Biochemist: The target is the flagellar protein FliJ from Listeria, possibly just one domain of it, with this sequence: MSYQLENILQGIHKSLQEAIESGATSQVENLQFEKQVYEKRLMRLKLRTFLQGRVQQLVWKSQDQLNQEKHQFESWFQDMNHIENRLKLSFDSQTGEAIGHKLMHERNQVLRDYGDDYRALVKSIKIK

The starting design, a 68-residue minibinder, is: DLEEEFEELAEAMKEAKELGRDFLEDDDDEDDEDDEIYDQLDQLEEYEDDMRALIRSYRRLRRLFGGR

Predicted structure:
């Protein structure tokens, strides 16, 4: 595709030079317009190809990072359980138990929010 | 570091999105072949939004558990 457009443009360039040298003013105008059309098509093709490649690269890199992150999430969940146990052992009253429950609720909410965002990103980075 | 890697990816997605939009906005000639580019821009916007949300959630989580 790109090779064919480049060959067409090379032919137009040669024909334009010949028309200029022969003083064919009407032919020069036609060839200049045709040149602009094919130059625009070539530019669009190159940019489309570059963008498609860049998107593919970003998707693959993002998927790789998400796979590396998976185990960290499990580690943080285990850490939360240990923190809860330490808080329960540090308080010996209803006030201490209420503080522990509030802290665990807030931490569970943060872990849930992260899990939701992780799953949303995994869903969104799939190529259609 | 994971946060730094995701920030780099989010910025790269923003840059790719802006390049695609500049390409399409400077051109009045609508072509059927541009439909795939429009689809990719929609994907990139969704990717960037989701990546930045994940970065924010990761920062909150790191402060609570892993910010040592």
């Amino acid at each position: 595709m790109s090779y064919q457009l480049e060959n067409i443009l090379q032919g137009i360039h040669k024909s334009l030079q010949e028309a200029i040298e022969s003083g064919a003013t009407s032919q020069v105008e036609n060839l200049q317009f045709e040149k602009q059309v094919y130059e625009k098509r070539l530019m669009r093709l190159k940019l489309r190809t570059f963008l498609q490649g860049r998107v593919q690269q970003l998707v693959w890199k993002s998927q790789d990072q998400l796979n590396q992150e998976k185990h960290q999430f499990e580690s943080w969940f285990q850490d939360m359980n240990h923190i809860e146990n330490r808080l329960k052992l540090s308080f010996d009253s209803q006030t201490g138990e209420a503080i522990g429950h509030k802290l665990m609720h807030e931490r569970n909410q943060v872990l849930r929010d992260y899990g939701d965002d992780y799953r949303a990103l995994v869903k969104s980075i799939k190529i259609k | 570091d994971l946060e730094e890697e995701f920030e780099e990816l989010a910025e790269a997605m923003k840059e790719a999105k802006e390049l695609g939009r500049d390409f399409l906005e400077d051109d009045d000639d609508e072509d059927d072949e541009d439909d795939e580019i429009y689809d990719q821009l929609d994907q990139l916007e969704e990717y960037e939004d989701d990546m930045r949300a994940l970065i924010r959630s990761y920062r909150r989580l790191r402060r609570l558990f892993g910010g040592r």

Where does it sit?

Structural biologist: Its two helices and their connecting loop lie along a mostly helical site. The target offers basic K40, R44 and R48, a hydrophobic stretch including L51, V55 and L58, and a patch around W76, Y114 and L121. Every structure and binding effect here comes from computation, not measurement. Each candidate carries binder substitutions and is compared with the incumbent, the best design so far.

Biochemist: Take L54->D, in helix 2. The leucine packs against the target's Y114, D117 and Y118.

Structural biologist: It is predicted to bind far worse, with no reliable placement. Aspartate probably puts a charge against aromatic rings and next to the target's own acid.

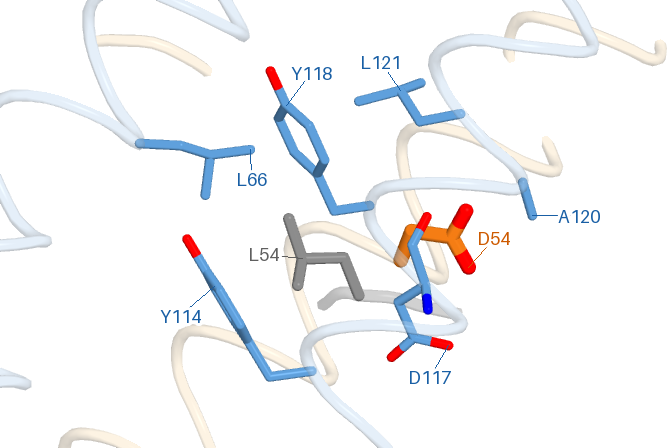
L54->D beside target Y114, D117 and Y118, with the old side chain gray, the new one orange and target residues blue. In every panel, a dashed line is a polar contact in that particular model; only those that persist from model to model count as bonds in the text.

Biochemist: What about Q43->D/A53->Y? Both are in helix 2, where Q43 meets the target's K128 and A53 grazes its D117.

Structural biologist: That is a far poorer predicted binder, and its pose is uncertain. Tyrosine may be too bulky there, but either substitution could be responsible.

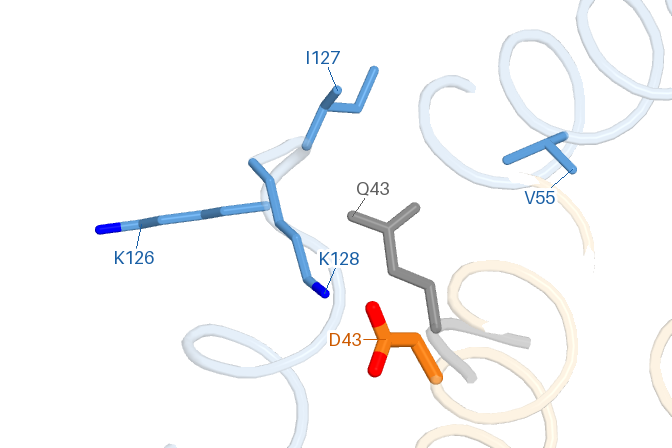
Q43->D near target K126 and K128, with the candidate laid onto the earlier design's pose.

Biochemist: And L44->Y? This helix 2 leucine rests on the target's V55.

Structural biologist: The candidate is predicted to bind much worse and has no convincing pose. A large ring with a hydroxyl may not fit the space leucine fills.

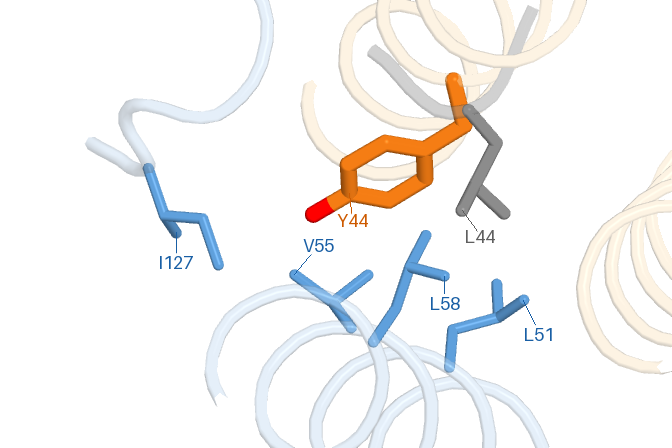
L44->Y with target L51, V55 and L58.

Biochemist: D34->E changes a helix 2 aspartate that forms salt bridges with the target's R44 and R48.

Structural biologist: It is a poorer predicted binder, without a dependable pose. The charge is unchanged, so the extra length may be the difficulty.

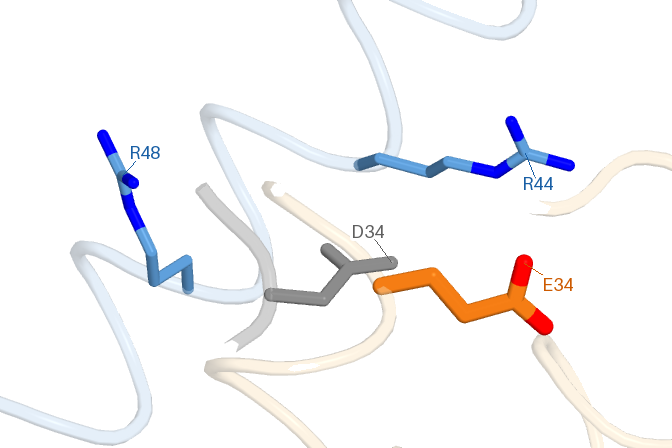
D34->E with target R44 and R48.

Biochemist: How does A53->S fare, at the alanine that just brushes the target's D117?

Structural biologist: It is predicted to bind worse, and its placement is unclear. So faint a contact explains little; serine's lower preference for helices might matter.

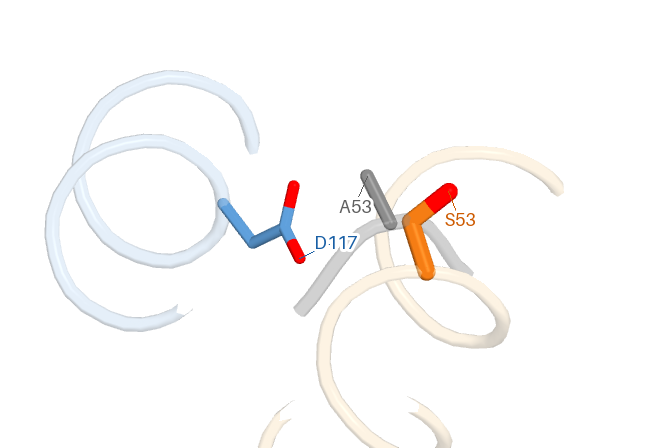
A53->S beside target D117.

Biochemist: Consider L9->N/E36->Q. In helix 1, L9 lies against the target's K61 and S62; in helix 2, E36 hydrogen-bonds to its Q52.

Structural biologist: The pair makes a poorer predicted binder with no settled pose. Glutamine can still hydrogen-bond, so I suspect the loss of leucine's nonpolar packing, though neither change is isolated.

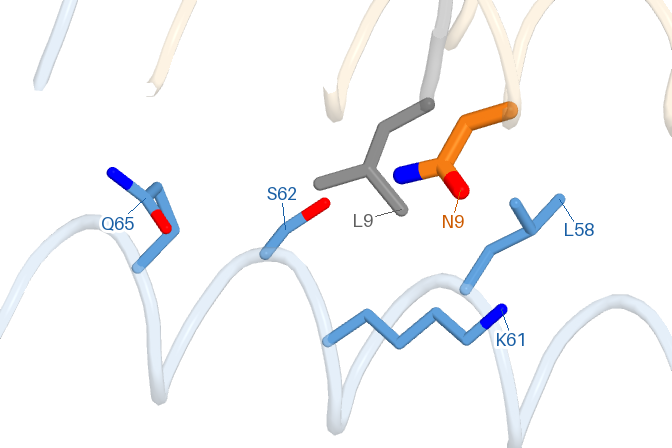
L9->N with target L58, K61, S62 and Q65.

Biochemist: L19->W/L54->M replaces the helix 1 leucine on the target's F50 and the helix 2 leucine on its Y114, D117 and Y118.

Structural biologist: This candidate is predicted to bind far worse and cannot be placed reliably. Both replacements are hydrophobic, so shape may matter at one or both positions.

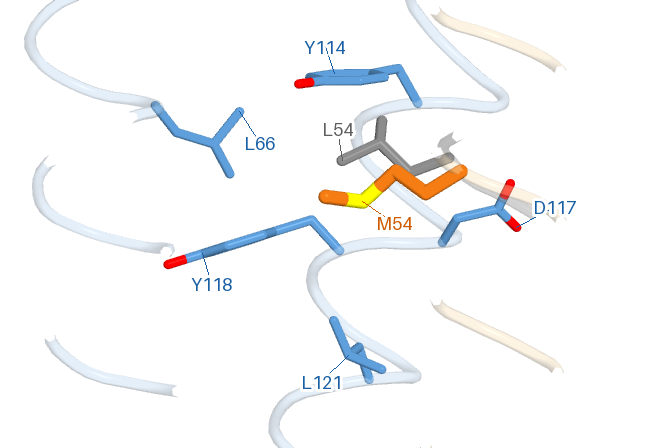
L54->M with target Y114, D117, Y118 and L121.

Biochemist: What of A16->T/D27->N? A16, in helix 1, only skims the target's L51, R54 and L58. D27, in the loop, pairs with its K40 and R44.

Structural biologist: It is a better predicted binder and becomes the incumbent. T16 packs against the target's R54 and hydrogen-bonds to it, while N27 gives up the salt bridges but lies against R44. Threonine's hydroxyl and methyl plausibly suit arginine's polar tip and nonpolar stem, although the credit belongs to the pair.

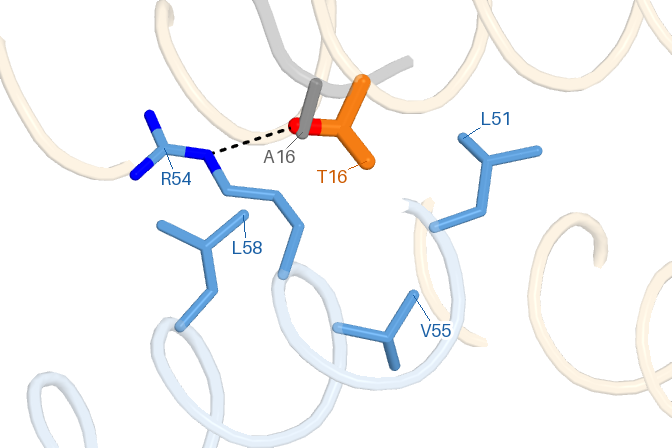
A16->T with target L51, R54, V55 and L58.

Biochemist: Then A12->F/N27->W? A12, in helix 1, touches the target's L58, and N27 has that contact with R44.

Structural biologist: It is predicted to bind worse. F12 covers the target's R54 and L58, and W27 reaches K40, M43 and R44. However, binder D34 loses its salt bridge to R48, and binder Y47 leaves V59. The added bulk may disturb the fit elsewhere.

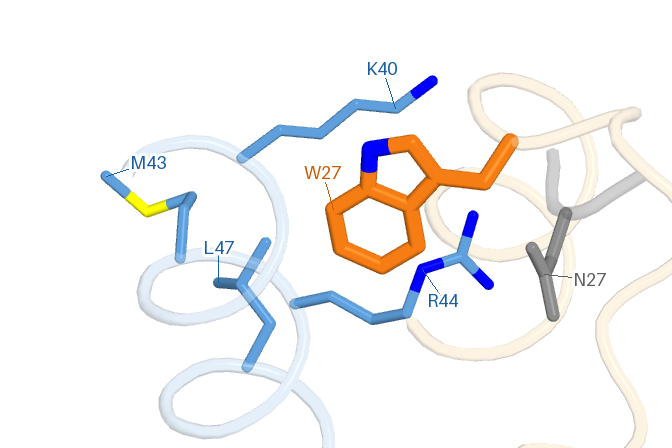
N27->W with target K40, M43, R44 and L47.

Biochemist: L61->A shortens a helix 2 leucine that contacts the target's W76, V110, L111 and Y114.

Structural biologist: That is predicted to bind better, so it is carried forward. Alanine keeps only W76, but binder S57 now meets D113, R62 meets W76, and L64 gains a backbone hydrogen bond to R107. A smaller side chain probably lets this end of the helix settle against the target.

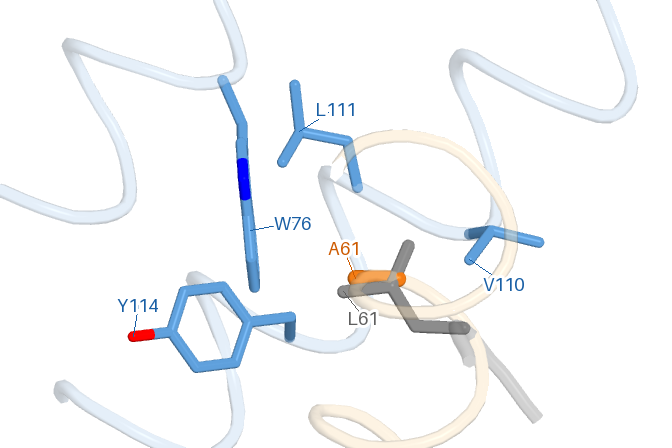
L61->A with target W76, V110, L111 and Y114.

Biochemist: Nearby is Y58->F. The tyrosine packs against the target's W76 and Y114.

Structural biologist: Predicted binding is about the same, and the incumbent stays. Phenylalanine keeps both partners and also touches the target's E69, so the hydroxyl seems dispensable.

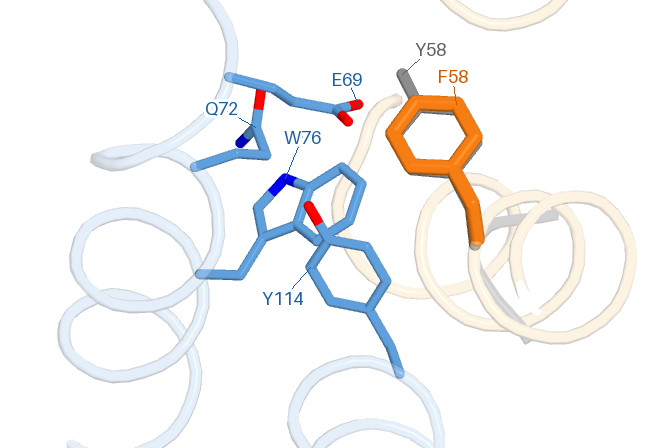
Y58->F with target E69, W76 and Y114.

Biochemist: And D34->N/R62->M? D34 bridges to the target's R44 and R48, while R62, late in helix 2, leans on its W76.

Structural biologist: It is neither a better nor a poorer predicted binder, and is not kept. N34 hardly reaches R44, and M62 still lies on W76. Unless the changes offset each other, those salt bridges are expendable, which fits length being glutamate's problem at 34.

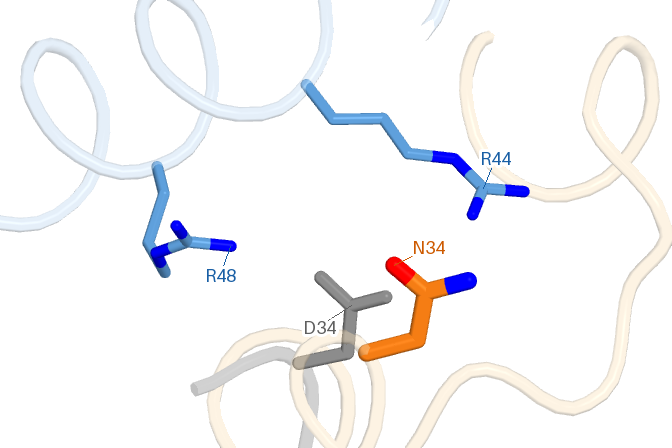
D34->N with target R44 and R48.

Biochemist: L41->Y alters a helix 2 leucine with only a glancing contact to the target's V55.

Structural biologist: The result is a far poorer predicted binder. Tyrosine reaches the target's L51, while binder I37 loses its contact there. The ring may crowd its neighbour or the binder's core, but the contacts don't explain so large a drop.

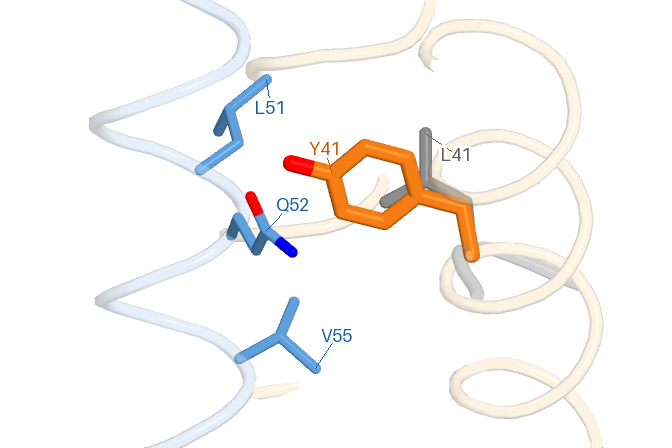
L41->Y with target L51, Q52 and V55.

Biochemist: What happens with Q40->Y/L64->A, both in helix 2? Q40 is now only lightly in touch with the target's Q52, V55 and K128. L64 packs on its R107 and V110, with that backbone hydrogen bond to R107.

Structural biologist: This one is predicted to bind better and takes over as incumbent. Y40 lies across the target's L51, Q52 and V55, and A64 keeps the backbone bond without the packing. Binder D29 and D31 engage R44, while D31, E33 and D34 lose salt bridges to R48. Covering the hydrophobic stretch with a ring is a plausible benefit, but the trimmed leucine could contribute too.

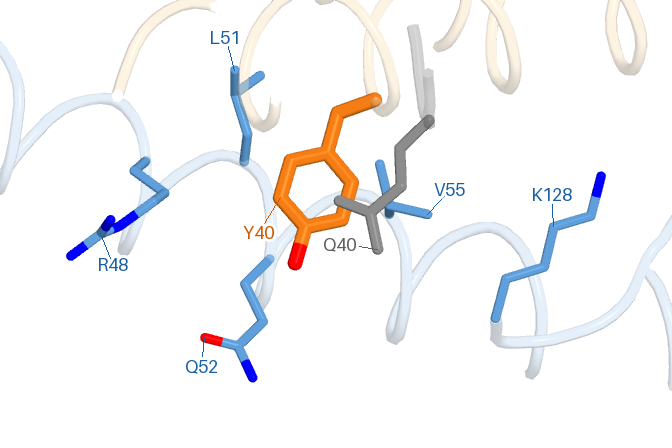
Q40->Y with target R48, L51, Q52 and V55.

Biochemist: How about Y47->M? This helix 2 tyrosine contacts the target's V59, S124 and I125, and hydrogen-bonds to the backbone of its K126.

Structural biologist: It is predicted to bind about equally well, so tyrosine remains. Methionine preserves the packing, and binder Q43 picks up a hydrogen bond to the K126 backbone, perhaps compensating for the missing hydroxyl.

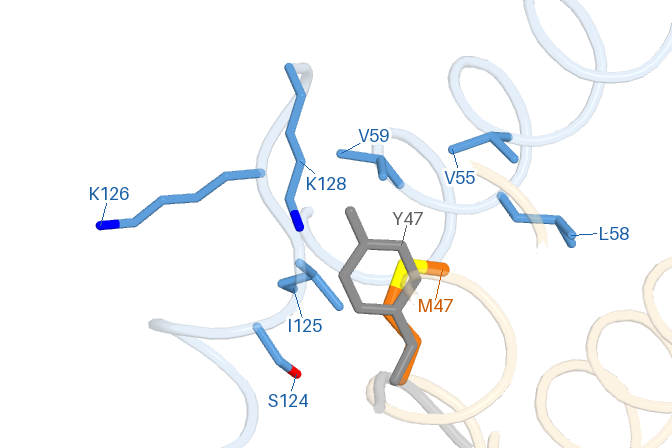
Y47->M with target V59, S124, I125 and K126.

Biochemist: E5->R reverses a charge early in helix 1, where glutamate lies against the target's Q65.

Structural biologist: Predicted binding hardly moves, and the incumbent holds. Arginine also rests on Q65, a neutral partner that probably cares little about charge.

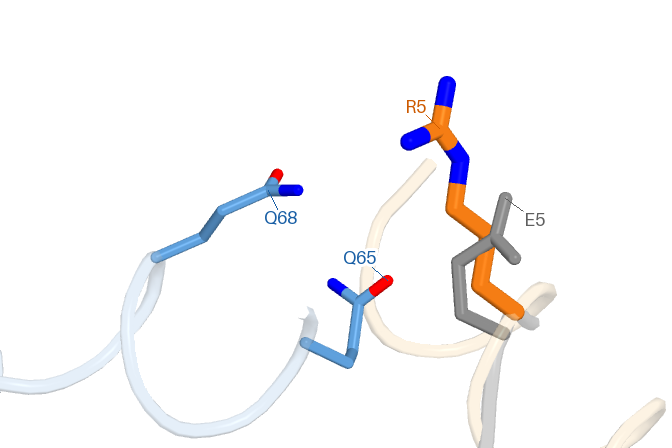
E5->R with target Q65 and Q68.

Biochemist: And E5->D/Y58->L, replacing that same glutamate and the tyrosine on the target's W76 and Y114?

Structural biologist: The candidate is a comparable predicted binder and is not adopted. D5 still meets Q65, and the new leucine contacts both target rings. Binder position 58 apparently accepts nonpolar bulk without needing an aromatic.

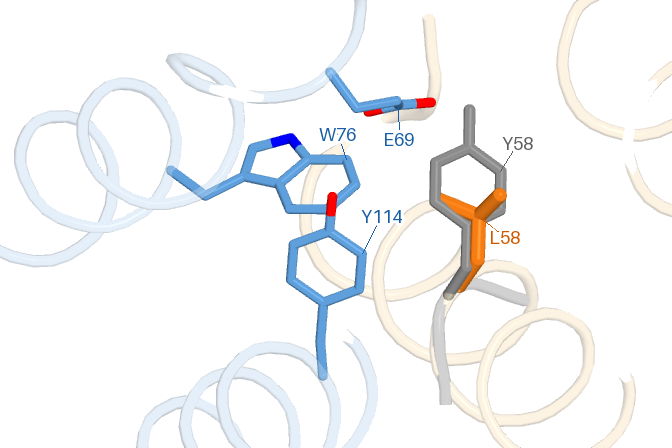
Y58->L with target E69, W76 and Y114.

Biochemist: In the loop, take D29->E. The aspartate has a salt bridge to the target's K40 and a backbone hydrogen bond to its R44.

Structural biologist: There is essentially no change in predicted binding, so aspartate stays. Glutamate loses both interactions and merely grazes R44, suggesting that they contribute little.

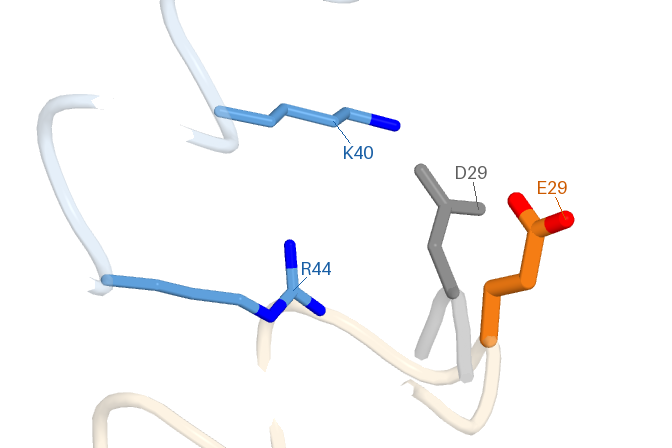
D29->E with target K40 and R44.

Biochemist: What about E33->K/L54->V? E33, early in helix 2, now just skims the target's R41, R44 and L45. L54 still sits on its Y114, D117 and Y118.

Structural biologist: It is predicted to bind far worse. Valine contacts the target's D117 and L121 but neither tyrosine. K33 scarcely touches R44, and binder N27, D29 and D31 lose their interactions with that arginine. Valine may be too short, lysine may be repelled by the basic patch, or both.

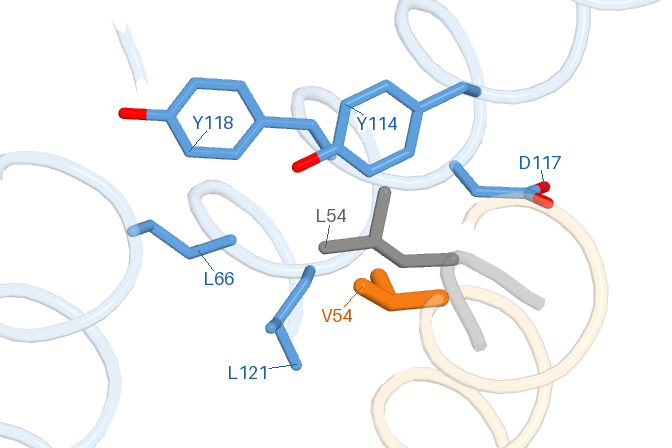
L54->V with target Y114, D117, Y118 and L121.

Biochemist: Which design is best overall?

Structural biologist: The one carrying A16->T/D27->N/Q40->Y/L61->A/L64->A. It is a far better predicted binder than the start, with a confidently modelled interface. Its sequence is: DLEEEFEELAEAMKETKELGRDFLEDNDDEDDEDDEIYDYLDQLEEYEDDMRALIRSYRRARRAFGGR

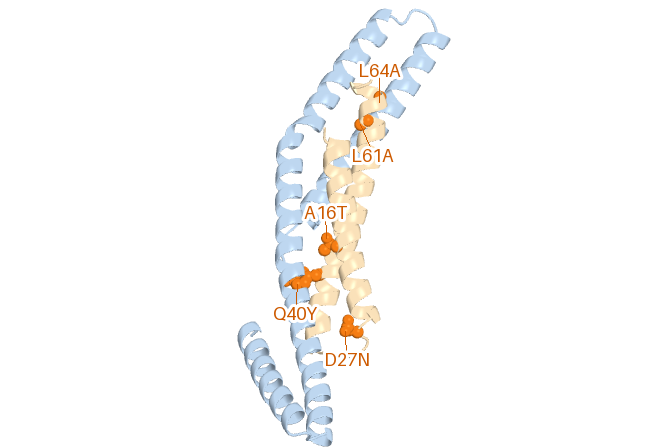
The whole final complex, with the target pale blue, the binder pale orange and side chains that differ from the start as orange spheres.

Biochemist: So what does this target want from a binder?

Structural biologist: The predictions favor a well-fitted hydrophobic face on helix 2. That means leucine at binder 54 against the target's Y114 and Y118, leucine at 44 against V55, and leucine at 41 by L51. Binder 47 and 58 suit sizeable hydrophobic side chains, aromatic or not. Alanine is favored at 61, facing the target's W76, and is best left in place at 53.

The favored design also has tyrosine at 40 over the target's L51 and V55, alanine at 64, threonine at 16 against R54, and asparagine at 27 by R44, though these all arrive in pairs. It retains leucine at 9 and 19 in helix 1. Binder 5 is tolerant, and individual salt bridges to the target's basic patch seem to matter less than fit.

The predictions argue against aspartate at binder 54, tyrosine at 41 or 44, serine at 53 and glutamate at 34. On evidence from paired substitutions only, they also discourage other replacements at 54, large rings at 12, 19, 27 or 53, and lysine at 33.